Scientist: The target is a DUF1857 domain-containing protein from Pseudomonadota: MRFEHLVEVNDPLNPLMEALTLNQIWQGLVLRVLEPTEFVEGLDEGIITAQGDGWVERELRFGKACIQDRVTLEPHSRVTYTTAATGEHAGGSLTMTIETNEANAAFIRFVYDTTLPSADETGDTRYAEIVKSAYREADIDTVRRIREFAATGRLG

The starting minibinder is: GSLTPEQRKEFEELLELLKRDPNITIILRDKDYLDRHVDVVAEIFGIDRDSDKFKELREMFYKVFL

Folding the sequences together gives this model.
């Protein structure tokens, strides 16, 4: 299943909202990688198990489950989370890309691509609507938290 | 009334599919998100939020994600 969602970060038409810099938006995405429990309350623990130039591997614990992912970071541009399929969990990816335009607006494009089997086709329209609703809520919350961390001096 | 046996089976199958998605599983372990998500599920399936069916649906989701 593939789902794409563009979320506004900077609204140049709203003078009551301080614009975030590209570095602040980027550092917010980096913070989500390195300290994921600051962004995702459903996550019990996230630790870095390995790292290198432009990538980390993490172990994520939530309830009775534990998964591992690999994250790639393209500075000031994109973060990609990738999880391999297991017997218990589907694999897939989530990509967050910073986009700007000529009007100084800034956005994050969220792209979900999962390895979930098509075996749910008999109810897949309702399943897809339910999943997309959850993803949209999470994406909006990610941007809100980035703005909150910027406002409290947590981002560079 | 409660959920019918057919409705319960349908929601059990939905929950099995949802919990295979780690993004969904992690997101829905936040109770505020889970509550809003159950509202969406109820709307899609035409379940009145004031009904006993809704209360049962919510408890099924709580059992899986919380």
């Amino acid at each position: 299943m593939r789902f794409e969602h563009l979320v506004e970060v900077n609204d140049p038409l709203n003078p009551l909202m301080e614009a975030l810099t590209l570095n602040q938006i980027w550092q917010g995405l980096v913070l989500r990688v390195l300290e994921p429990t600051e962004f995702v309350e459903g996550l019990d623990e996230g630790i870095i198990t390995a790292q290198g130039d432009g990538w980390v591997e993490r172990e994520l614990r939530f309830g009775k489950a534990c998964i591992q992912d690999r994250v790639t970071l393209e500075p000031h541009s994109r973060v990609t989370y990738t999880t391999a399929a297991t017997g218990e969990h589907a694999g897939g990816s989530l990509t967050m890309t910073i986009e700007t335009n000529e009007a100084n607006a800034a956005f994050i494009r969220f792209v979900y691509d999962t390895t979930l089997p098509s075996a749910d086709e008999t109810g897949d329209t309702r399943y897809a609507e339910i999943v997309k609703s959850a993803y949209r809520e999470a994406d909006i919350d990610t941007v809100r938290r980035i703005r909150e961390f910027a406002a409290t001096g947590r981002l560079g | 009334g409660s959920l019918t046996p057919e409705q319960r089976k349908e929601f059990e199958e939905l929950l099995e599919l949802l919990k295979r998605d780690p993004n969904i599983t992690i997101i829905l372990r936040d109770k505020d998100y889970l509550d809003r998500h159950v509202d969406v599920v109820a709307e899609i399936f035409g379940i009145d939020r004031d009904s006993d069916k809704f209360k049962e649906l919510r408890e099924m989701f709580y059992k899986v994600f919380l």

Colleague: Every structure here, and every gain, loss or lack of change, is a computational estimate rather than a measurement.

Scientist: Binder P22 rests against target I67 and H89. Binder R29 touches target F62, hydrogen-bonds to G42's backbone and salt-bridges to D44. Does P22S/R29T compromise binding?

Colleague: No, predicted binding is about the same, so the starting design stays. S22 keeps target H89 and hydrogen-bonds to T83. T29 retains the packing without either polar bond, suggesting those are dispensable.

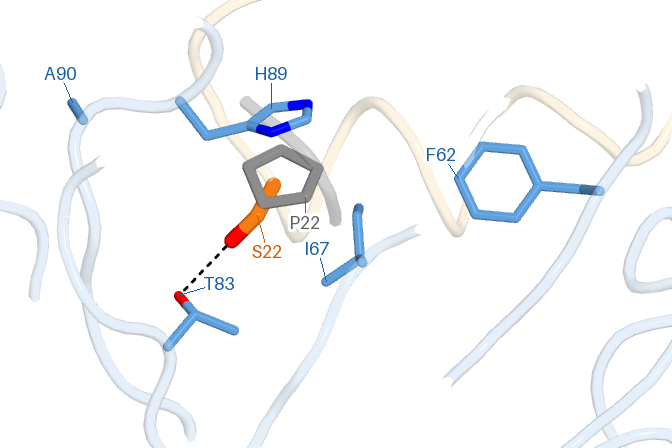
P22S near target I67, T83 and H89, with the old side chain gray, the new orange and target residues blue. Throughout, dashed lines are the polar contacts of just the one model drawn; a bond that most other predictions lack is treated as absent in the text.

Scientist: Binder T25, in helix 2, lies against target F62. What does T25V do to complex formation?

Colleague: It is predicted to favor it, and is carried forward. Valine still touches F62, while binder L17 gains target P117 and binder H37 gains target A134. The local contact alone doesn't explain the improvement.

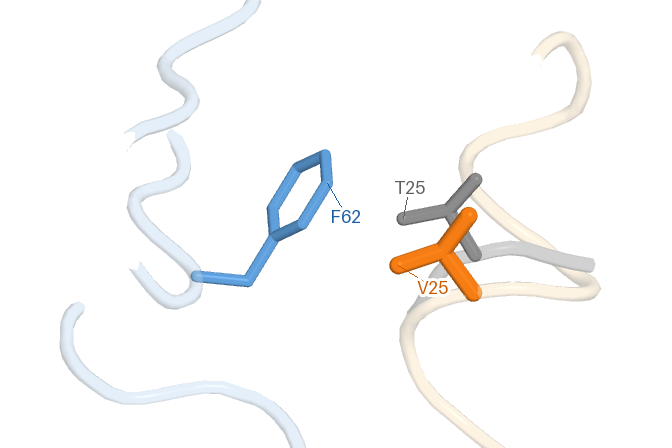
T25V beside target F62.

Scientist: Binder N23 touches target Y135, and H37, in helix 3, touches target I130 and A134. What would you expect from N23F/H37I?

Colleague: Stronger predicted binding, so both mutations stay. F23 lies across target strand residues G92, S93, L94, Y112 and T114, while I37 meets target S133 and A134. Burying the aromatic ring plausibly helps, though this round isolates neither mutation.

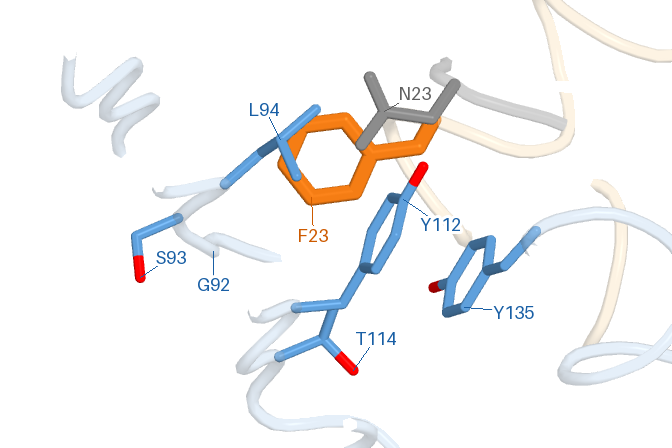
N23F with target G92, S93, L94, Y112, T114 and Y135.

Scientist: Binder R29 pairs with target D44, while loop residue D50 has no lasting target contact. Is R29S/D50N tolerated?

Colleague: Yes, with modelled affinity essentially unchanged, and it isn't adopted. S29 still touches target G42 and F62, and N50 stays unengaged. Again the salt bridge looks optional.

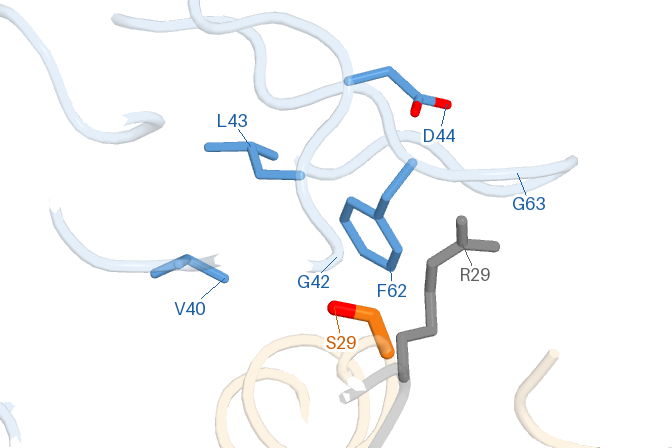
R29S near target G42, D44 and F62.

Scientist: Binder L18 contacts target Y127 and I130, and I24 contacts target V131 and Y135. Is L18F/I24W tighter or looser than the best design so far?

Colleague: Much looser in the prediction, and it is dropped. F18 meets target I130 and V131, while W24 trades both former partners for A134. The rings may be too bulky against this target helix.

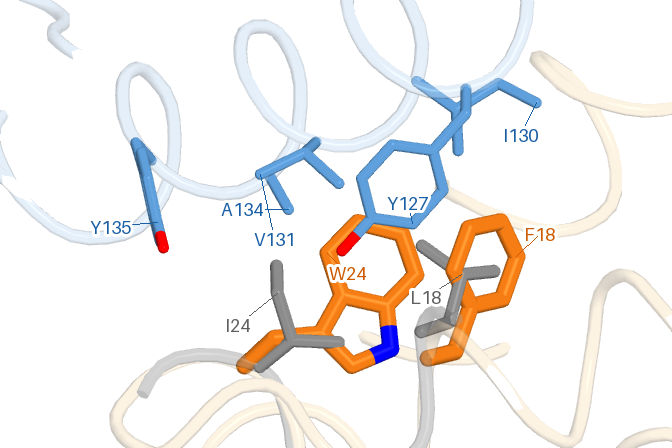
L18F/I24W with target Y127, I130, V131, A134 and Y135.

Scientist: Binder E10 salt-bridges to target R126, F23 covers the target strands, and I37 touches target S133 and A134. Does E10Q/F23R/I37S bind better?

Colleague: No, it is predicted to bind worse. Q10 swaps the salt bridge for a backbone hydrogen bond with target Y127, and S37 disengages. R23 bonds to target Y81's backbone but retains only L94 and Y112 from the old patch. Reduced nonpolar packing may contribute.

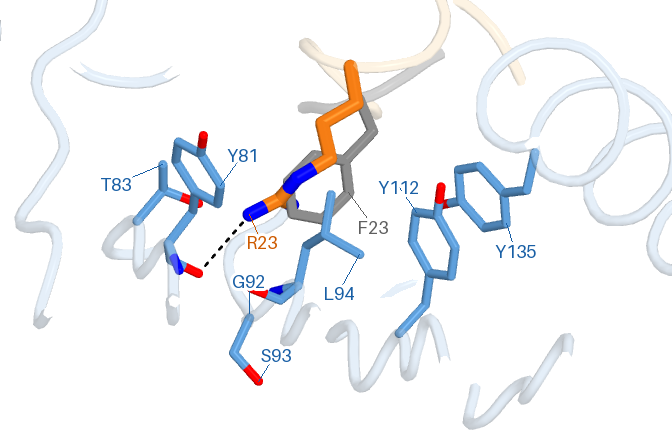
F23R near target Y81, L94 and Y112.

Scientist: Binder loop residue D21 touches target L116 and hydrogen-bonds to Y135. With F23 on the target strands and R29 at target D44, does D21I/F23V/R29N compromise binding?

Colleague: Yes, severely in the model, and the binder shifts position. I21 keeps only target L116, V23 grazes target H89, and N29 bonds to target G42's backbone. Since position 29 tolerates other changes, the lost ring and Y135 bond are likelier causes.

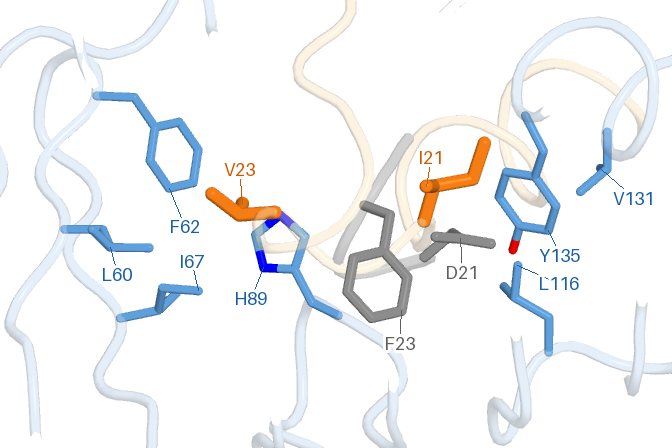
D21I/F23V with target H89, L116 and Y135.

Scientist: Binder K19 brushes target E88 and H89, while I26 sits against target G42, L43 and F62. How does K19H/I26L affect complex formation?

Colleague: It is predicted to make little difference, so neither is kept. H19 remains peripheral, and L26 holds target L43 and F62. A similarly sized hydrophobic residue apparently suffices.

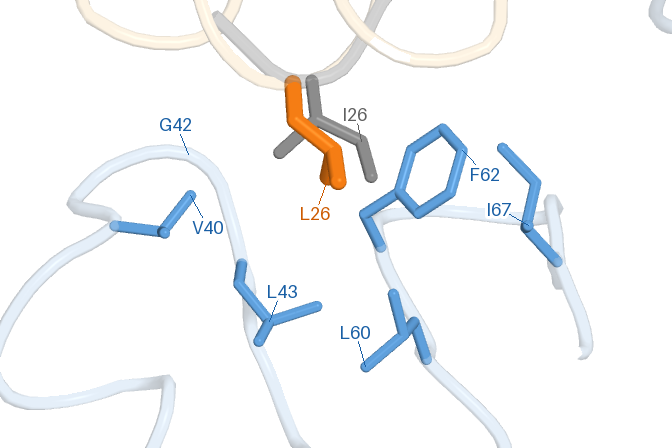
I26L beside target G42, L43 and F62.

Scientist: In binder helix 3, Y33 hydrogen-bonds to target D141, V38 has no stable target partner, and F45 touches target R126. What might Y33L/V38I/F45Y do?

Colleague: It is expected to strengthen binding, and becomes the best design so far. L33 leans on target E137, I38 stays off the interface, and Y45 keeps R126. Binder I44 also gains target E129. These contacts don't single out a cause.

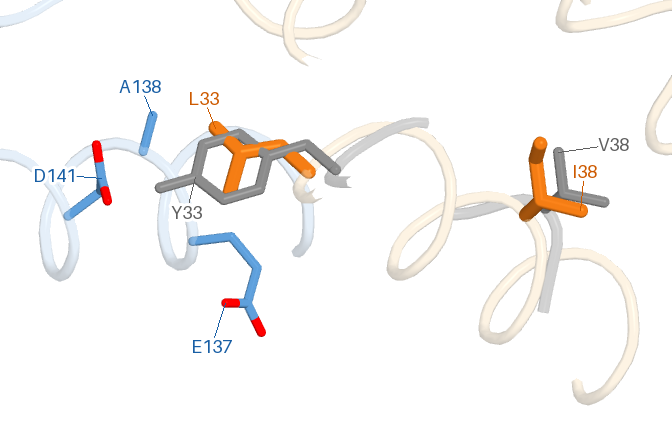
Y33L/V38I with target E137, A138 and D141.

Scientist: Binder E10 and Y45 both engage target R126, and F23 covers the target strands. Is E10Q/F23S/Y45A tolerated without losing affinity?

Colleague: No, computed affinity falls sharply. Q10 and A45 lose steady contact, and S23 touches target Y135 instead of the strands. Stripping two separate contact patches probably explains the drop.

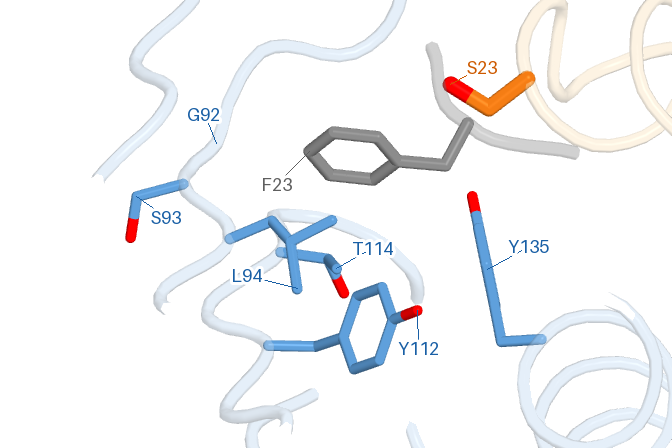
F23S near target L94, Y112, T114 and Y135.

Scientist: Binder R20 shares a backbone hydrogen bond with target A90, and V41 rests on target I130. Is R20M/V41R tighter or looser?

Colleague: Far looser, by prediction. M20 preserves that bond and adds target E88 and H89, but R41 leaves I130 and only skims target D124 and Y127. I suspect the long, charged arginine suits this nonpolar spot poorly, though the mutations aren't separated.

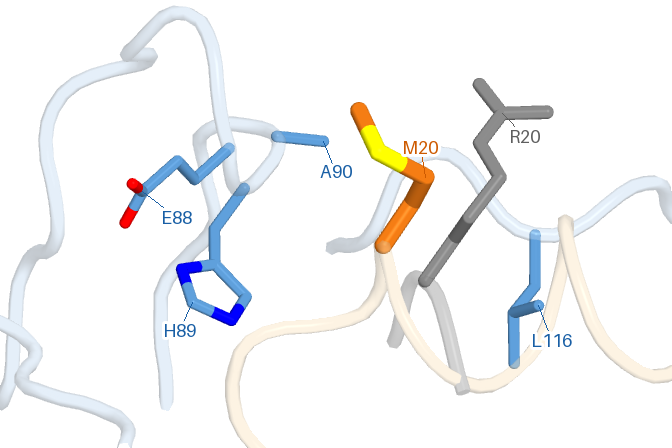
R20M with target E88, H89, A90 and L116.

Scientist: Binder R29 still contacts target G42, F62 and D44. Does R29K bind better?

Colleague: No, predicted binding is about the same, and arginine stays. Lysine keeps the packing against G42 and F62 but neither polar bond. This single mutation is the clearest sign that those bonds add little.

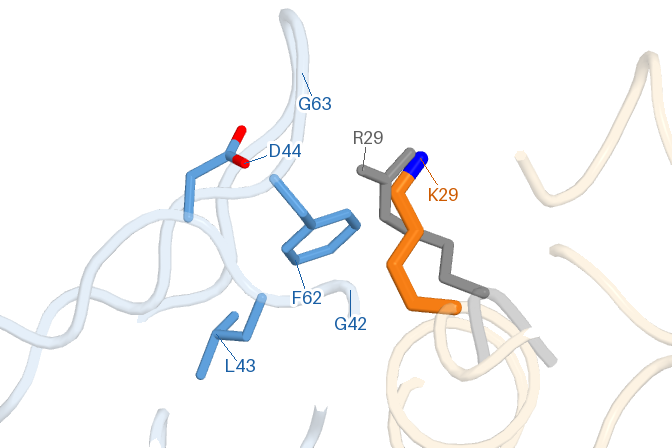
R29K beside target G42, D44 and F62.

Scientist: Binder L18 touches target Y127 and I130, D21 bonds to target Y135, and I26 meets target G42, L43 and F62. What do you predict for L18V/D21W/I26A?

Colleague: Complex formation is predicted to be strongly disfavored. No reliable bound arrangement emerges, so new contacts can't be described. Shrinking two hydrophobic residues while crowding the loop may be responsible.

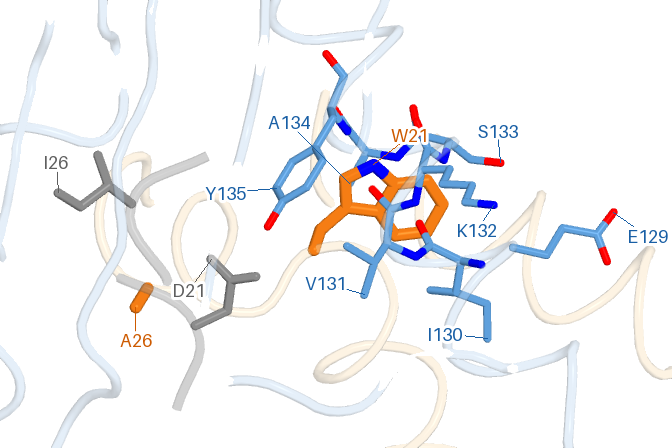
D21W/I26A overlaid on the earlier design's pose, with target I130, V131 and Y135.

Scientist: Binder V25 and R29 both lean on target F62. What would V25S/R29S do to binding strength, if anything?

Colleague: Probably nothing, the model says, and it isn't kept. Both serines still reach F62. Despite the earlier gain from T25V, position 25 doesn't seem to require a hydrophobic side chain.

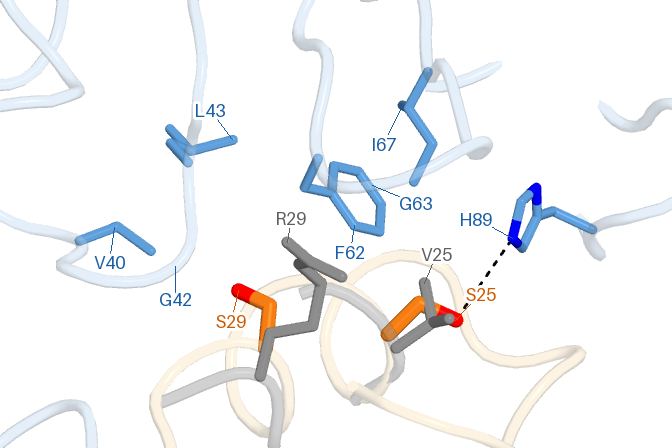
V25S/R29S near target G42, F62 and I67.

Scientist: Binder I24 sits on target V131 and Y135, and I26 on target G42, L43 and F62. Is I24Y/I26A tolerated?

Colleague: No, much of the predicted affinity is lost. Y24 keeps its partners and adds target A134, while A26 retains only F62. An aromatic at 24 and alanine at 26 each recur in large losses, so either could be responsible.

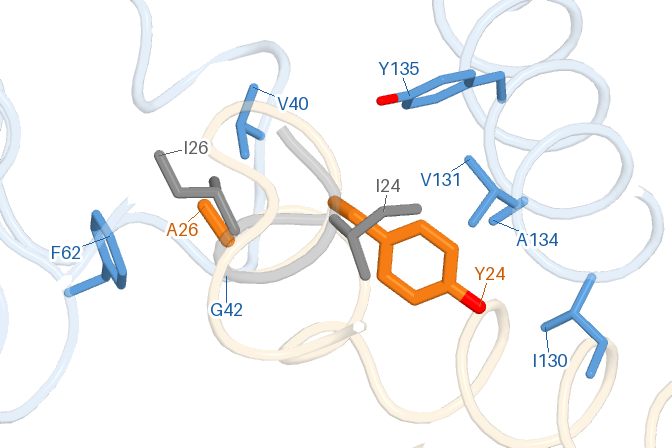
I24Y/I26A with target F62, V131, A134 and Y135.

Scientist: Binder I44 spans target R126, E129 and I130, and Y45 lies against R126. Is I44V/Y45N tighter or looser than the best design so far?

Colleague: Looser, as modelled. V44 reaches only R126, and N45 hydrogen-bonds to it. That bond apparently cannot repay the lost packing.

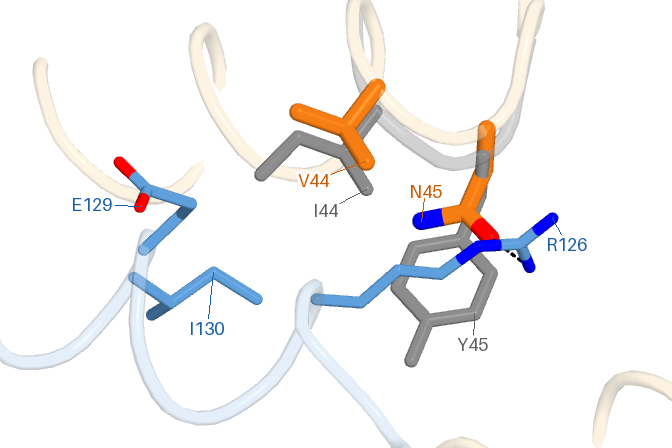
I44V/Y45N with target R126, E129 and I130.

Scientist: Which design is best overall?

Colleague: The one carrying N23F/T25V/Y33L/H37I/V38I/F45Y. It is predicted to bind far better than the start, with a confidently modelled interface: GSLTPEQRKEFEELLELLKRDPFIVIILRDKDLLDRIIDVVAEIYGIDRDSDKFKELREMFYKVFL

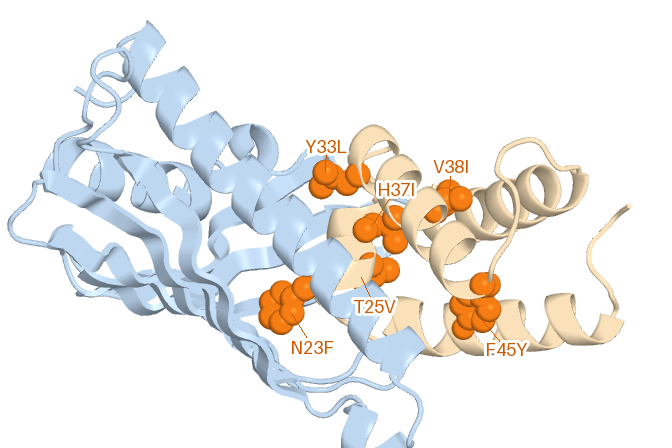
The final complex, with the target pale blue, the binder pale orange and side chains that differ from the start as orange spheres.

Scientist: What does this target want from a binder?

Colleague: The predictions favor well-fitted nonpolar packing, though most evidence comes from combined mutations. They favor phenylalanine at binder position 23, over target L94 and Y112, and isoleucine or leucine at 26, against target L43 and F62. Along the target helix from R126 to Y135, they favor aliphatic side chains at binder positions 18, 24, 37, 41 and 44, with an aromatic at 45. The polar bonds from binder D21 to target Y135 and binder E10 to target R126 may be worth preserving.

Binder positions 19, 22, 25 and especially 29 look permissive. The changes to avoid are those accompanying predicted losses: removing the ring at 23 or 45, adding one at 18 or 24, shrinking 26 or 44, making 21 hydrophobic, or placing arginine at 41.